Q: Which surface of the target does this binder cover? The target is YfcL protein from Neptunomonas, possibly just one domain of it, and the binder is a nanobody.

Target sequence: MPKTNGDTLYNWLLQQELQGDDDRRFYSSYLLGHVSLALADTEELPEQFIERLNQGLNDAIPDDKLSEKDIEGIHALLAEGLK

Starting nanobody: QVKLEESGGGSVQAGGSLRLSCAASGHTDNALLMGWFRQVPGKEREGVARIITVGGLTWYADSVRDRFTISQDNAKNTVYLQMNSLKLEDTAIYYCTLHPLVSLGGGGWPTVWGQGTQVTVSS

Structure prediction before any mutation:
């Protein structure tokens, strides 16, 4: 079976959303939406999950009127989850 | 504990290119997200490009997309910013930034910043 990096990241983000402070909960909720879409889009080719996630984020972040601080925080949380 | 050392800034004519380098030293096993911010005098710092060191995922501000490329050299704990097709509005102080694992306490801002390097684009 393909590796479950996307499923692992999803479950990790759920824990951050449940246990985190306000900023961490916001960043994890934002990422969960995009992780869910990337998982759905790569169900048959899971090795493409990371690239698809990145594409989705890059397409959406400019339009979502996020502050520089929030954009940085979202990417930092994602980096933490991928380690 | 982590230090960032920037290089590569300078003056260039519009349409030209520059390559910035940023070497991280210290406890770099905590370096999860590296990137570049820039600041035009009198304005707030703005994000330019970011790279997640695990997996190499990149992000770019719209104003630099397709002109700037961030990349990394994993063996040297170094990130690069290749700046092509430079415009007058790219004139700024460019700062290398880093998020270690324990740095999110500031609400998302990078906690490690380089000293900044001046990039000046002239007509």
């Amino acid at each position: 079976m393909p590796k479950t990096n996307g499923d692992t990241l999803y479950n990790w983000l759920l824990q951050q959303e449940l246990q985190g402070d306000d900023d961490r909960r916001f960043y994890s909720s934002y990422l969960l939406g995009h992780v869910s879409l990337a998982l759905a889009d790569t169900e048959e080719l899971p090795e493409q999950f990371i690239e698809r996630l990145n594409q989705g984020l890059n397409d959406a972040i400019p339009d979502d009127k996020l502050s520089e601080k929030d954009i940085e925080g979202i990417h930092a949380l994602l980096a933490e989850g991928l380690k | 504990q982590v230090k960032l050392e920037e290089s590569g800034g300078g003056s260039v004519q519009a349409g030209g290119s520059l390559r910035l380098s940023c070497a991280a030293s210290g406890h770099t096993d905590n370096a999860l997200l590296m990137g570049w911010f820039r600041q035009v005098p009198g304005k707030e710092r703005e994000g330019v490009a970011r790279i997640i060191t695990v997996g190499g995922l990149t992000w770019y501000a719209d104003s630099v997309r397709d002109r700037f490329t961030i990349s990394q050299d994993n063996a040297k704990n170094t990130v690069y910013l290749q700046m092509n097709s430079l415009k007058l509005e790219d004139t700024a102080i460019y700062y290398c930034t880093l998020h270690p694992l324990v740095s999110l306490g500031g609400g998302g801002w990078p906690t490690v910043w380089g000293q900044g390097t001046q990039v000046t684009v002239s007509s």

A: It covers a mostly helical surface, centred on the target's C-terminal helix from Glu68 to Leu82 and reaching across to Tyr27, Ile50, Asn54 and Asn58. Numbering runs sequentially along each chain, without an antibody scheme. All structures and binding effects here are computed, and none is measured.

Q: Each round is compared with the parent, the best design so far. How do T58H and G107F together look for binding?

A: Very poor; predicted binding deteriorates sharply. In the parent, CDR2 Thr58 and CDR3 Gly107 make backbone hydrogen bonds, the former to target Asn54 and Asn58, the latter to target Tyr27. The variant has no reliable pose. Larger side chains may disrupt these close approaches, but neither substitution can be blamed individually.

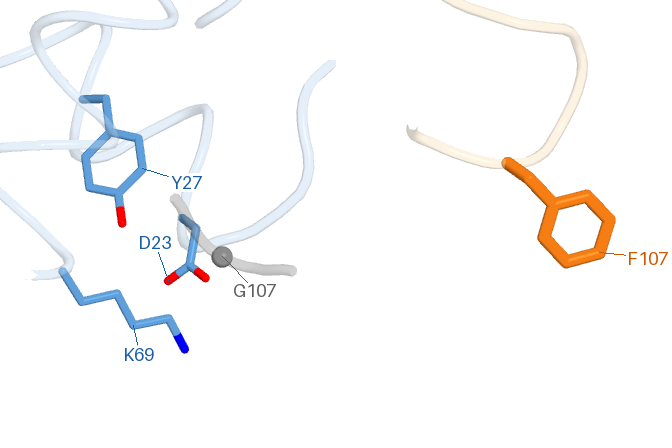
G107F laid onto the parent's pose near target Asp23, Tyr27 and Lys69, with the old side chain gray, the new one orange and target residues blue. Here and below, any dashes link polar atoms that lie close in one sampled model; the discussion ignores those that don't recur across predictions.

Q: Should W59Q with G108F be considered a gain-of-binding variant?

A: No, it is predicted to lose a great deal of binding. The binder's Trp59, in CDR2, lies against target Ile71 and His75, while CDR3 Gly108 only grazes Tyr27, Lys69, Glu72 and Gly73. No convincing complex emerges. Glutamine gives up a broad aromatic face and phenylalanine may crowd the loop, so either could be responsible.

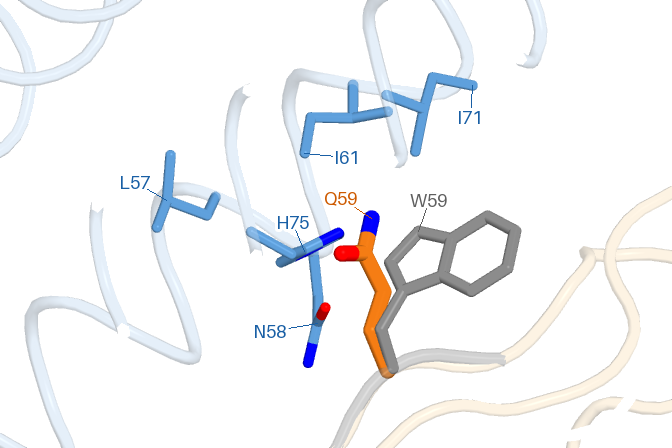
W59Q laid onto the parent's pose, with target Ile71 and His75 among the residues shown.

Q: Is R50L likely to strengthen binding?

A: No, it probably weakens it greatly. Binder Arg50, in CDR2, forms salt bridges with target Glu68 and Glu72 and rests against Ile71, Glu72 and His75. With leucine, the binder cannot be placed with confidence. This lone substitution suggests that the acidic patch needs arginine's charge, its reach or both.

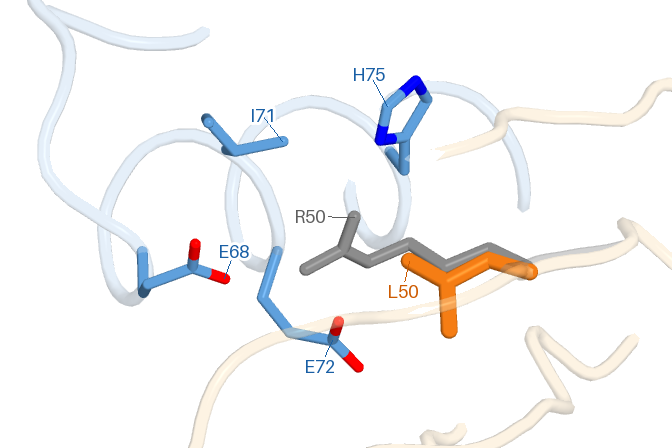
R50L laid onto the parent's pose beside target Glu68, Ile71, Glu72 and His75.

Q: Do I52Y and W109Q make this binder stickier to the target?

A: No, far less sticky in the prediction, with no dependable pose. CDR2 Ile52 normally nestles against target Leu78, Ala79 and Leu82, and CDR3 Trp109 leans on Glu68 and Lys69. Tyrosine may be too bulky for the first site, or glutamine too slight for the second.

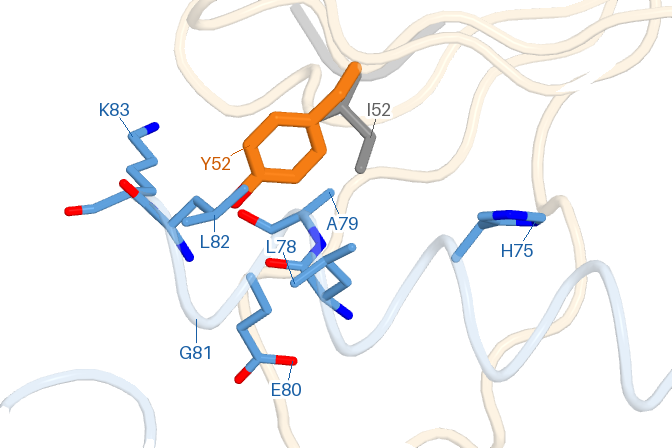
I52Y laid onto the parent's pose near target Leu78, Ala79 and Leu82.

Q: Predict the direction in which L101R with P110E shifts affinity.

A: Downward; affinity likely drops steeply. Both sit in the binder's CDR3, where Leu101 brushes target Glu80 and Lys83 and Pro110 rests on Glu72. The variant finds no clear binding position. It introduces charges and removes a proline's constraint at once, so the cause is unresolved.

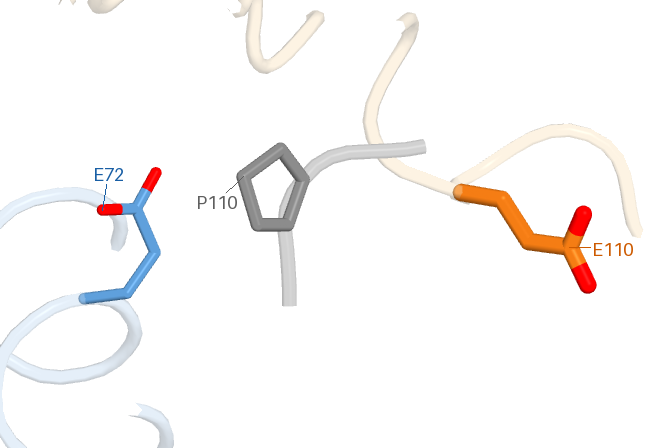
P110E laid onto the parent's pose beside target Glu72.

Q: If the parent acquires L33F and L57E, which way would binding move?

A: Far downward, most likely. CDR1 Leu33 fits against target His75 and Ala76, and CDR2 Leu57 against Ile50 and Asn54. No trustworthy pose remains. A ring may overfill the first contact, and a carboxylate would poorly suit the nonpolar part of the second, though the effects cannot be separated.

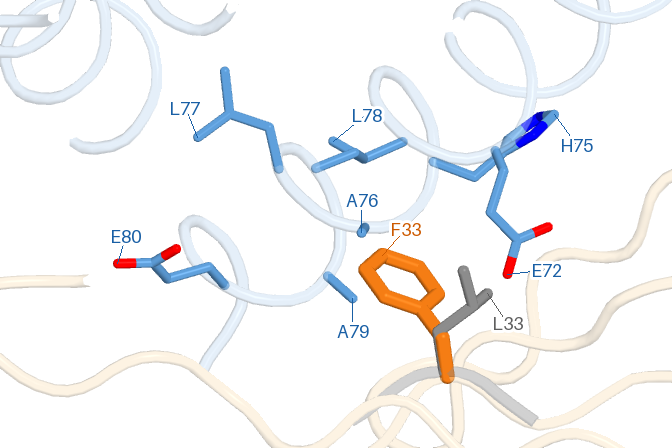
L33F laid onto the parent's pose along the target helix bearing His75 and Ala76.

Q: How does W109Y look for binding?

A: Promising: predicted binding improves. The binder's Tyr109 leans on target Glu68 and Lys69 just as tryptophan does. Elsewhere, binder Val54 replaces Ile52 against target Leu82, and Gly107 loses its backbone hydrogen bond to Tyr27. These contacts do not clearly explain the gain, though the smaller ring may let CDR3 settle differently. W109Y enters the parent.

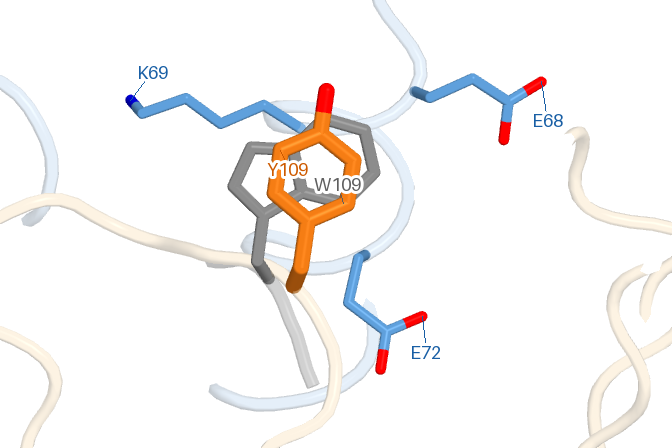
W109Y beside target Glu68, Lys69 and Glu72.

Q: Should H99V with P110E be considered a gain-of-binding variant?

A: Yes, it is predicted to gain binding. In CDR3, His99 hydrogen-bonds to target Glu72 and touches both it and Ala76; valine keeps only the packing on Glu72. Glu110 gives up proline's contact with Glu72 and finds no steady partner. Binder Arg50 loses its Glu72 salt bridge and Ile71 contact, and Val54 leaves Leu82.

However, binder Tyr109 now lies on target Gly73 and Ala76 and hydrogen-bonds to the backbone of Leu77. That repositioning plausibly outweighs the losses, although neither substitution can take the credit alone. Both are carried forward, so P110E is evidently tolerated in this setting.

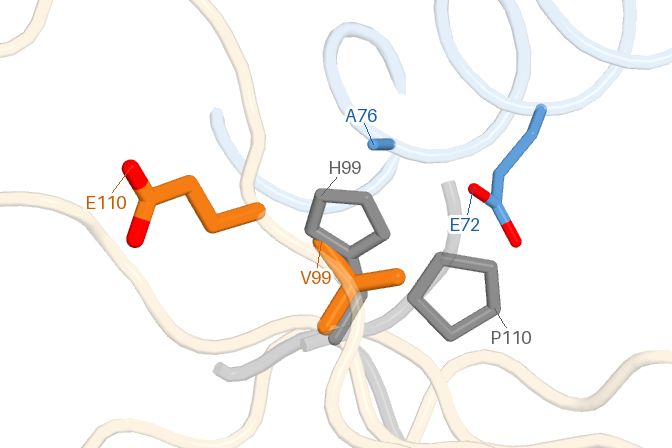
H99V and P110E with target Glu72 and Ala76.

Q: Is G55D likely to strengthen binding?

A: No, it probably weakens it severely, leaving no reliable pose. Binder Gly55, in CDR2, has no steady target contact, so lost contacts cannot explain this. Aspartate may disturb the loop or put a charge too near target Leu82.

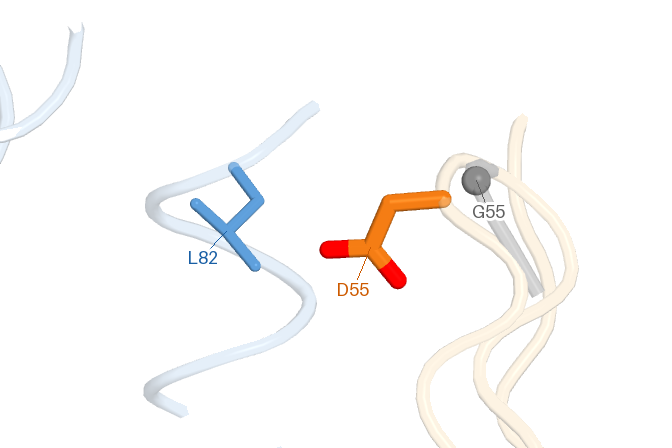
G55D laid onto the parent's pose near target Leu82.

Q: Do L32Y and R50E make the binder stickier?

A: No, it is modelled as much less sticky, and no convincing complex forms. CDR1 Leu32 rests on target Ala79 and Glu80, while binder Arg50 still pairs with Glu68 and lies against Glu72 and His75. A glutamate there should repel the acidic patch, consistent with the R50L result, but the tyrosine may also contribute.

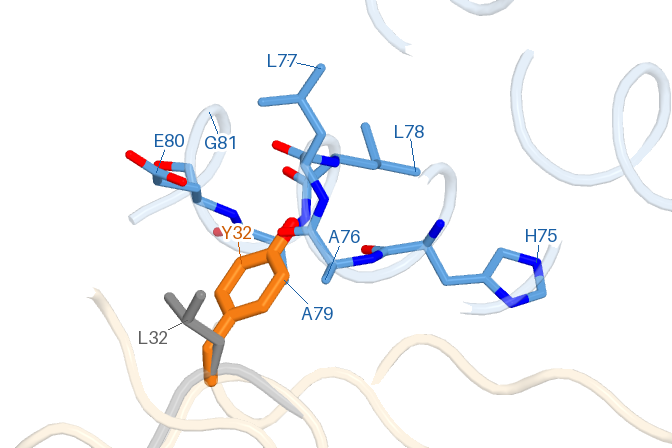
L32Y laid onto the parent's pose near target Ala79 and Glu80.

Q: Predict the direction in which T53P shifts affinity.

A: Downward; affinity likely falls a long way, and the binder's position becomes uncertain. Thr53 makes no lasting target contact, but it sits in CDR2 right beside Ile52, which does. Proline restricts the backbone and removes an amide hydrogen, so it may distort the loop.

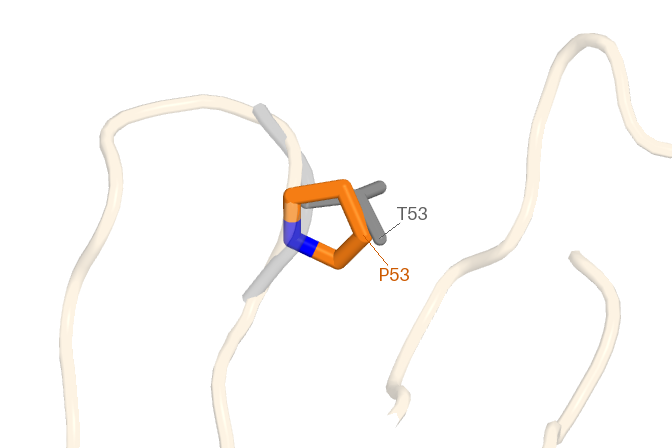
T53P laid onto the parent's pose, with no target residue close enough to be drawn.

Q: If the parent acquires G55A and G106S, which way would binding move?

A: Upward, most likely. Neither binder glycine has a steady target contact. Afterwards, CDR2 Ala55 grazes target Leu82 and CDR3 Ser106 makes a backbone hydrogen bond to Arg24. Binder Val54 also returns to Leu82, and Tyr109 adds packing on Glu80. Small side chains may steady the loops without crowding them, although their separate contributions are unknown. Both join the parent. Since alanine is tolerated at 55, aspartate's size or charge seems the likelier problem in G55D.

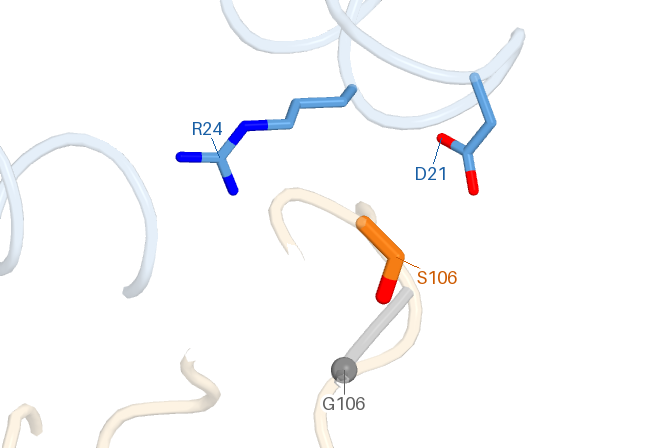
G106S near target Asp21 and Arg24, with the old binder laid onto the new pose.

Q: How do L57Y and V102S look for binding?

A: Very poor; predicted binding falls sharply, with no dependable pose. Binder Leu57 sits against target Ile50 and Asn54, whereas CDR3 Val102 has no steady target partner. Tyrosine may be too large for the leucine's place, but serine could also alter the shape of CDR3.

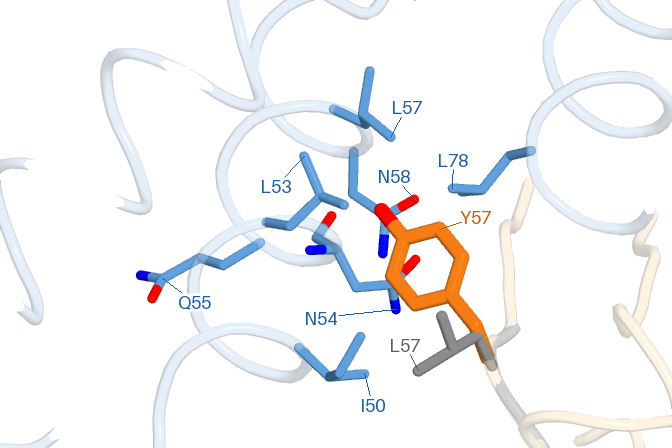
L57Y laid onto the parent's pose near target Ile50, Asn54 and Leu78.

Q: Should G105Q be considered a gain-of-binding variant?

A: No, predicted binding is about neutral. CDR3 Gly105 skims target Gly20 and Arg24, and glutamine forms a hydrogen bond to Arg24. That bond may only repay the cost of ordering a flexible side chain and displacing water. The parent keeps its glycine.

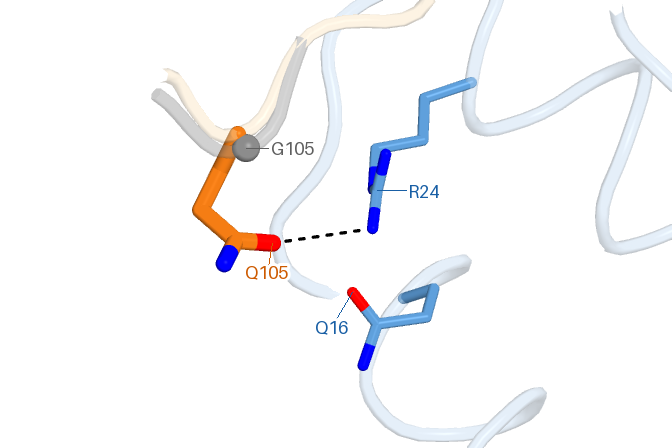
G105Q with target Gln16 and Arg24.

Q: Is L57F likely to strengthen binding?

A: No, it probably weakens it. The binder's phenylalanine keeps the contact with target Asn54 and trades Ile50 for Leu53, Leu78 and the target's own Leu57. Yet over in CDR3, Ser106 and Gly107 lose their backbone hydrogen bonds to target Arg24 and Asp21. The larger ring may nudge the whole binder, gaining local packing at the expense of the fit elsewhere. Leucine stays.

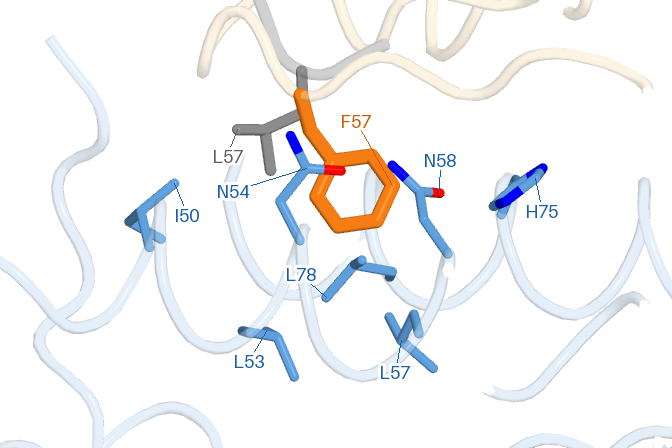
L57F among target Ile50, Leu53, Asn54, Leu57 and Leu78.

Q: Does Y109P make the binder stickier?

A: No, far less sticky by prediction. In this parent, binder Tyr109 packs against target Gly73, Ala76 and Glu80, and hydrogen-bonds to Arg24, Glu80 and the Leu77 backbone. Proline retains only the Gly73 contact, and binder Ser106 loses its bond to Arg24. Without a ring of that reach or a hydroxyl, CDR3 appears to lose its anchor.

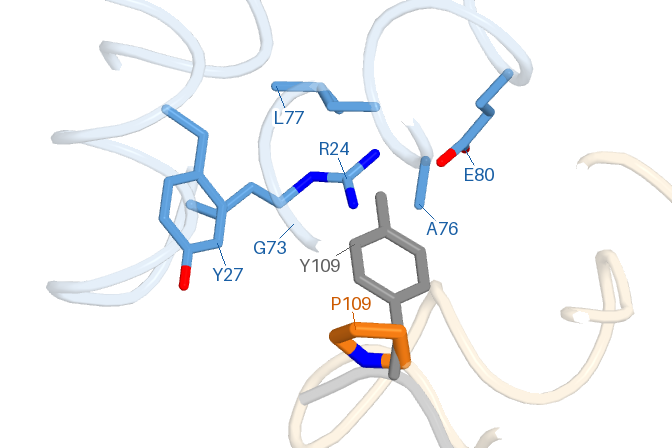
Y109P with target Arg24, Gly73, Ala76, Leu77 and Glu80.

Q: Predict the direction in which Y109H shifts affinity.

A: Downward; affinity likely drops. The binder adopts a different pose, and tyrosine's contacts give way to histidine packing on target Phe26 and Asp70, with a hydrogen bond to Asp70 and a backbone one to Asp23. Histidine is aromatic and polar, but is perhaps too short to both cover the helix and reach tyrosine's bonding partners. Tyrosine stays.

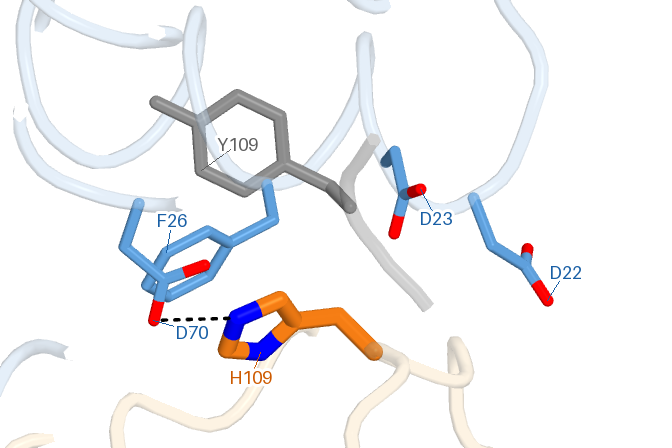
Y109H near target Asp23, Phe26 and Asp70, with the old binder laid onto the new pose.

Q: If the parent acquires L32I and L57P, which way would binding move?

A: Steeply downward, most likely. Binder Leu32 lies against target Ala79, Glu80 and Lys83, but isoleucine holds no steady contact. At binder position 57, proline leaves Ile50 and Asn54 for Ala40 as the pose shifts. The binder also loses Val54 on Leu82, Val99 on Glu72 and the Ser106 bond to Arg24. Altered branching in CDR1, a constrained CDR2 backbone or both could unseat it.

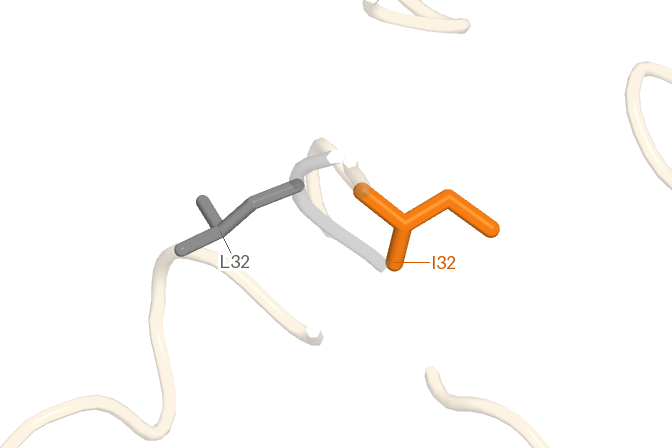
L32I with the old binder laid onto the new pose and no target residue close enough to be drawn.

Q: How do I52Q and L101R look for binding?

A: Very poor; predicted binding collapses and no reliable pose is found. Binder Ile52 covers target Leu78 and Ala79, a nonpolar patch ill suited to glutamine, and Leu101 rests on Glu80. Arginine might seem a natural partner for that glutamate, yet both variants containing L101R fare badly. It is never tested alone, so its part remains uncertain.

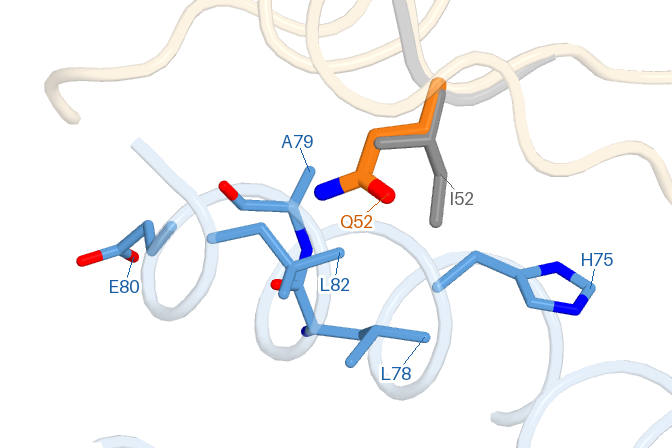
I52Q laid onto the parent's pose near target Leu78, Ala79 and Leu82.

Q: Which design comes out best overall?

A: The one carrying G55A, H99V, G106S, W109Y and P110E. It is predicted to bind far better than the starting nanobody, and its interface is modelled with confidence.

Final sequence: QVKLEESGGGSVQAGGSLRLSCAASGHTDNALLMGWFRQVPGKEREGVARIITVAGLTWYADSVRDRFTISQDNAKNTVYLQMNSLKLEDTAIYYCTLVPLVSLGSGGYETVWGQGTQVTVSS

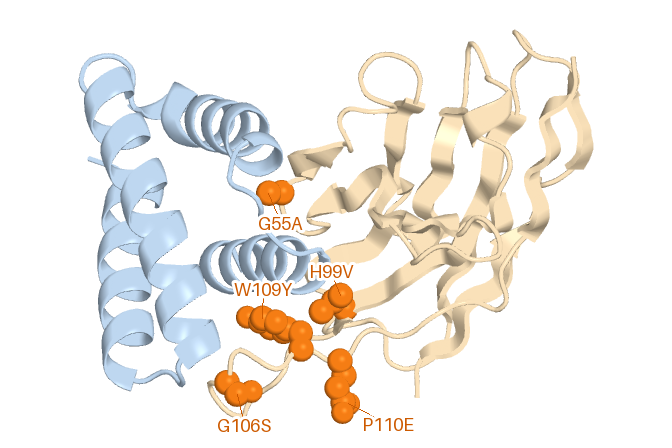
The whole final complex, with the target pale blue, the binder pale orange and the side chains that differ from the start as orange spheres.

Q: What does this target want from a binder?

A: The predictions favor a binder that grips the C-terminal helix with both charge and close packing. The clearest preferences are for a long, positive side chain at binder position 50, where arginine meets target Glu68, and for tyrosine at 109, whose ring covers Gly73 and Ala76 while it hydrogen-bonds to Arg24, Glu80 and the Leu77 backbone. Leucine at 57, against target Ile50 and Asn54, is preferred to the larger phenylalanine.

Binder Leu32, Leu33, Ile52, Val54, Trp59 and Leu101 supply nonpolar packing along the helix, and Thr58 makes backbone hydrogen bonds to target Asn54 and Asn58. Keeping these looks prudent, though none is tested alone. The predictions also favor Val99 paired with Glu110, and the small Ala55 paired with Ser106, the latter bonding to target Arg24.

They argue against removing Arg50, placing aspartate at 55, putting proline at 53 or 109, or shrinking Tyr109 to histidine. More tentatively, they discourage bulky or polar replacements at the snug nonpolar contacts. An added contact seems worthwhile only when the rest of the interface stays well seated.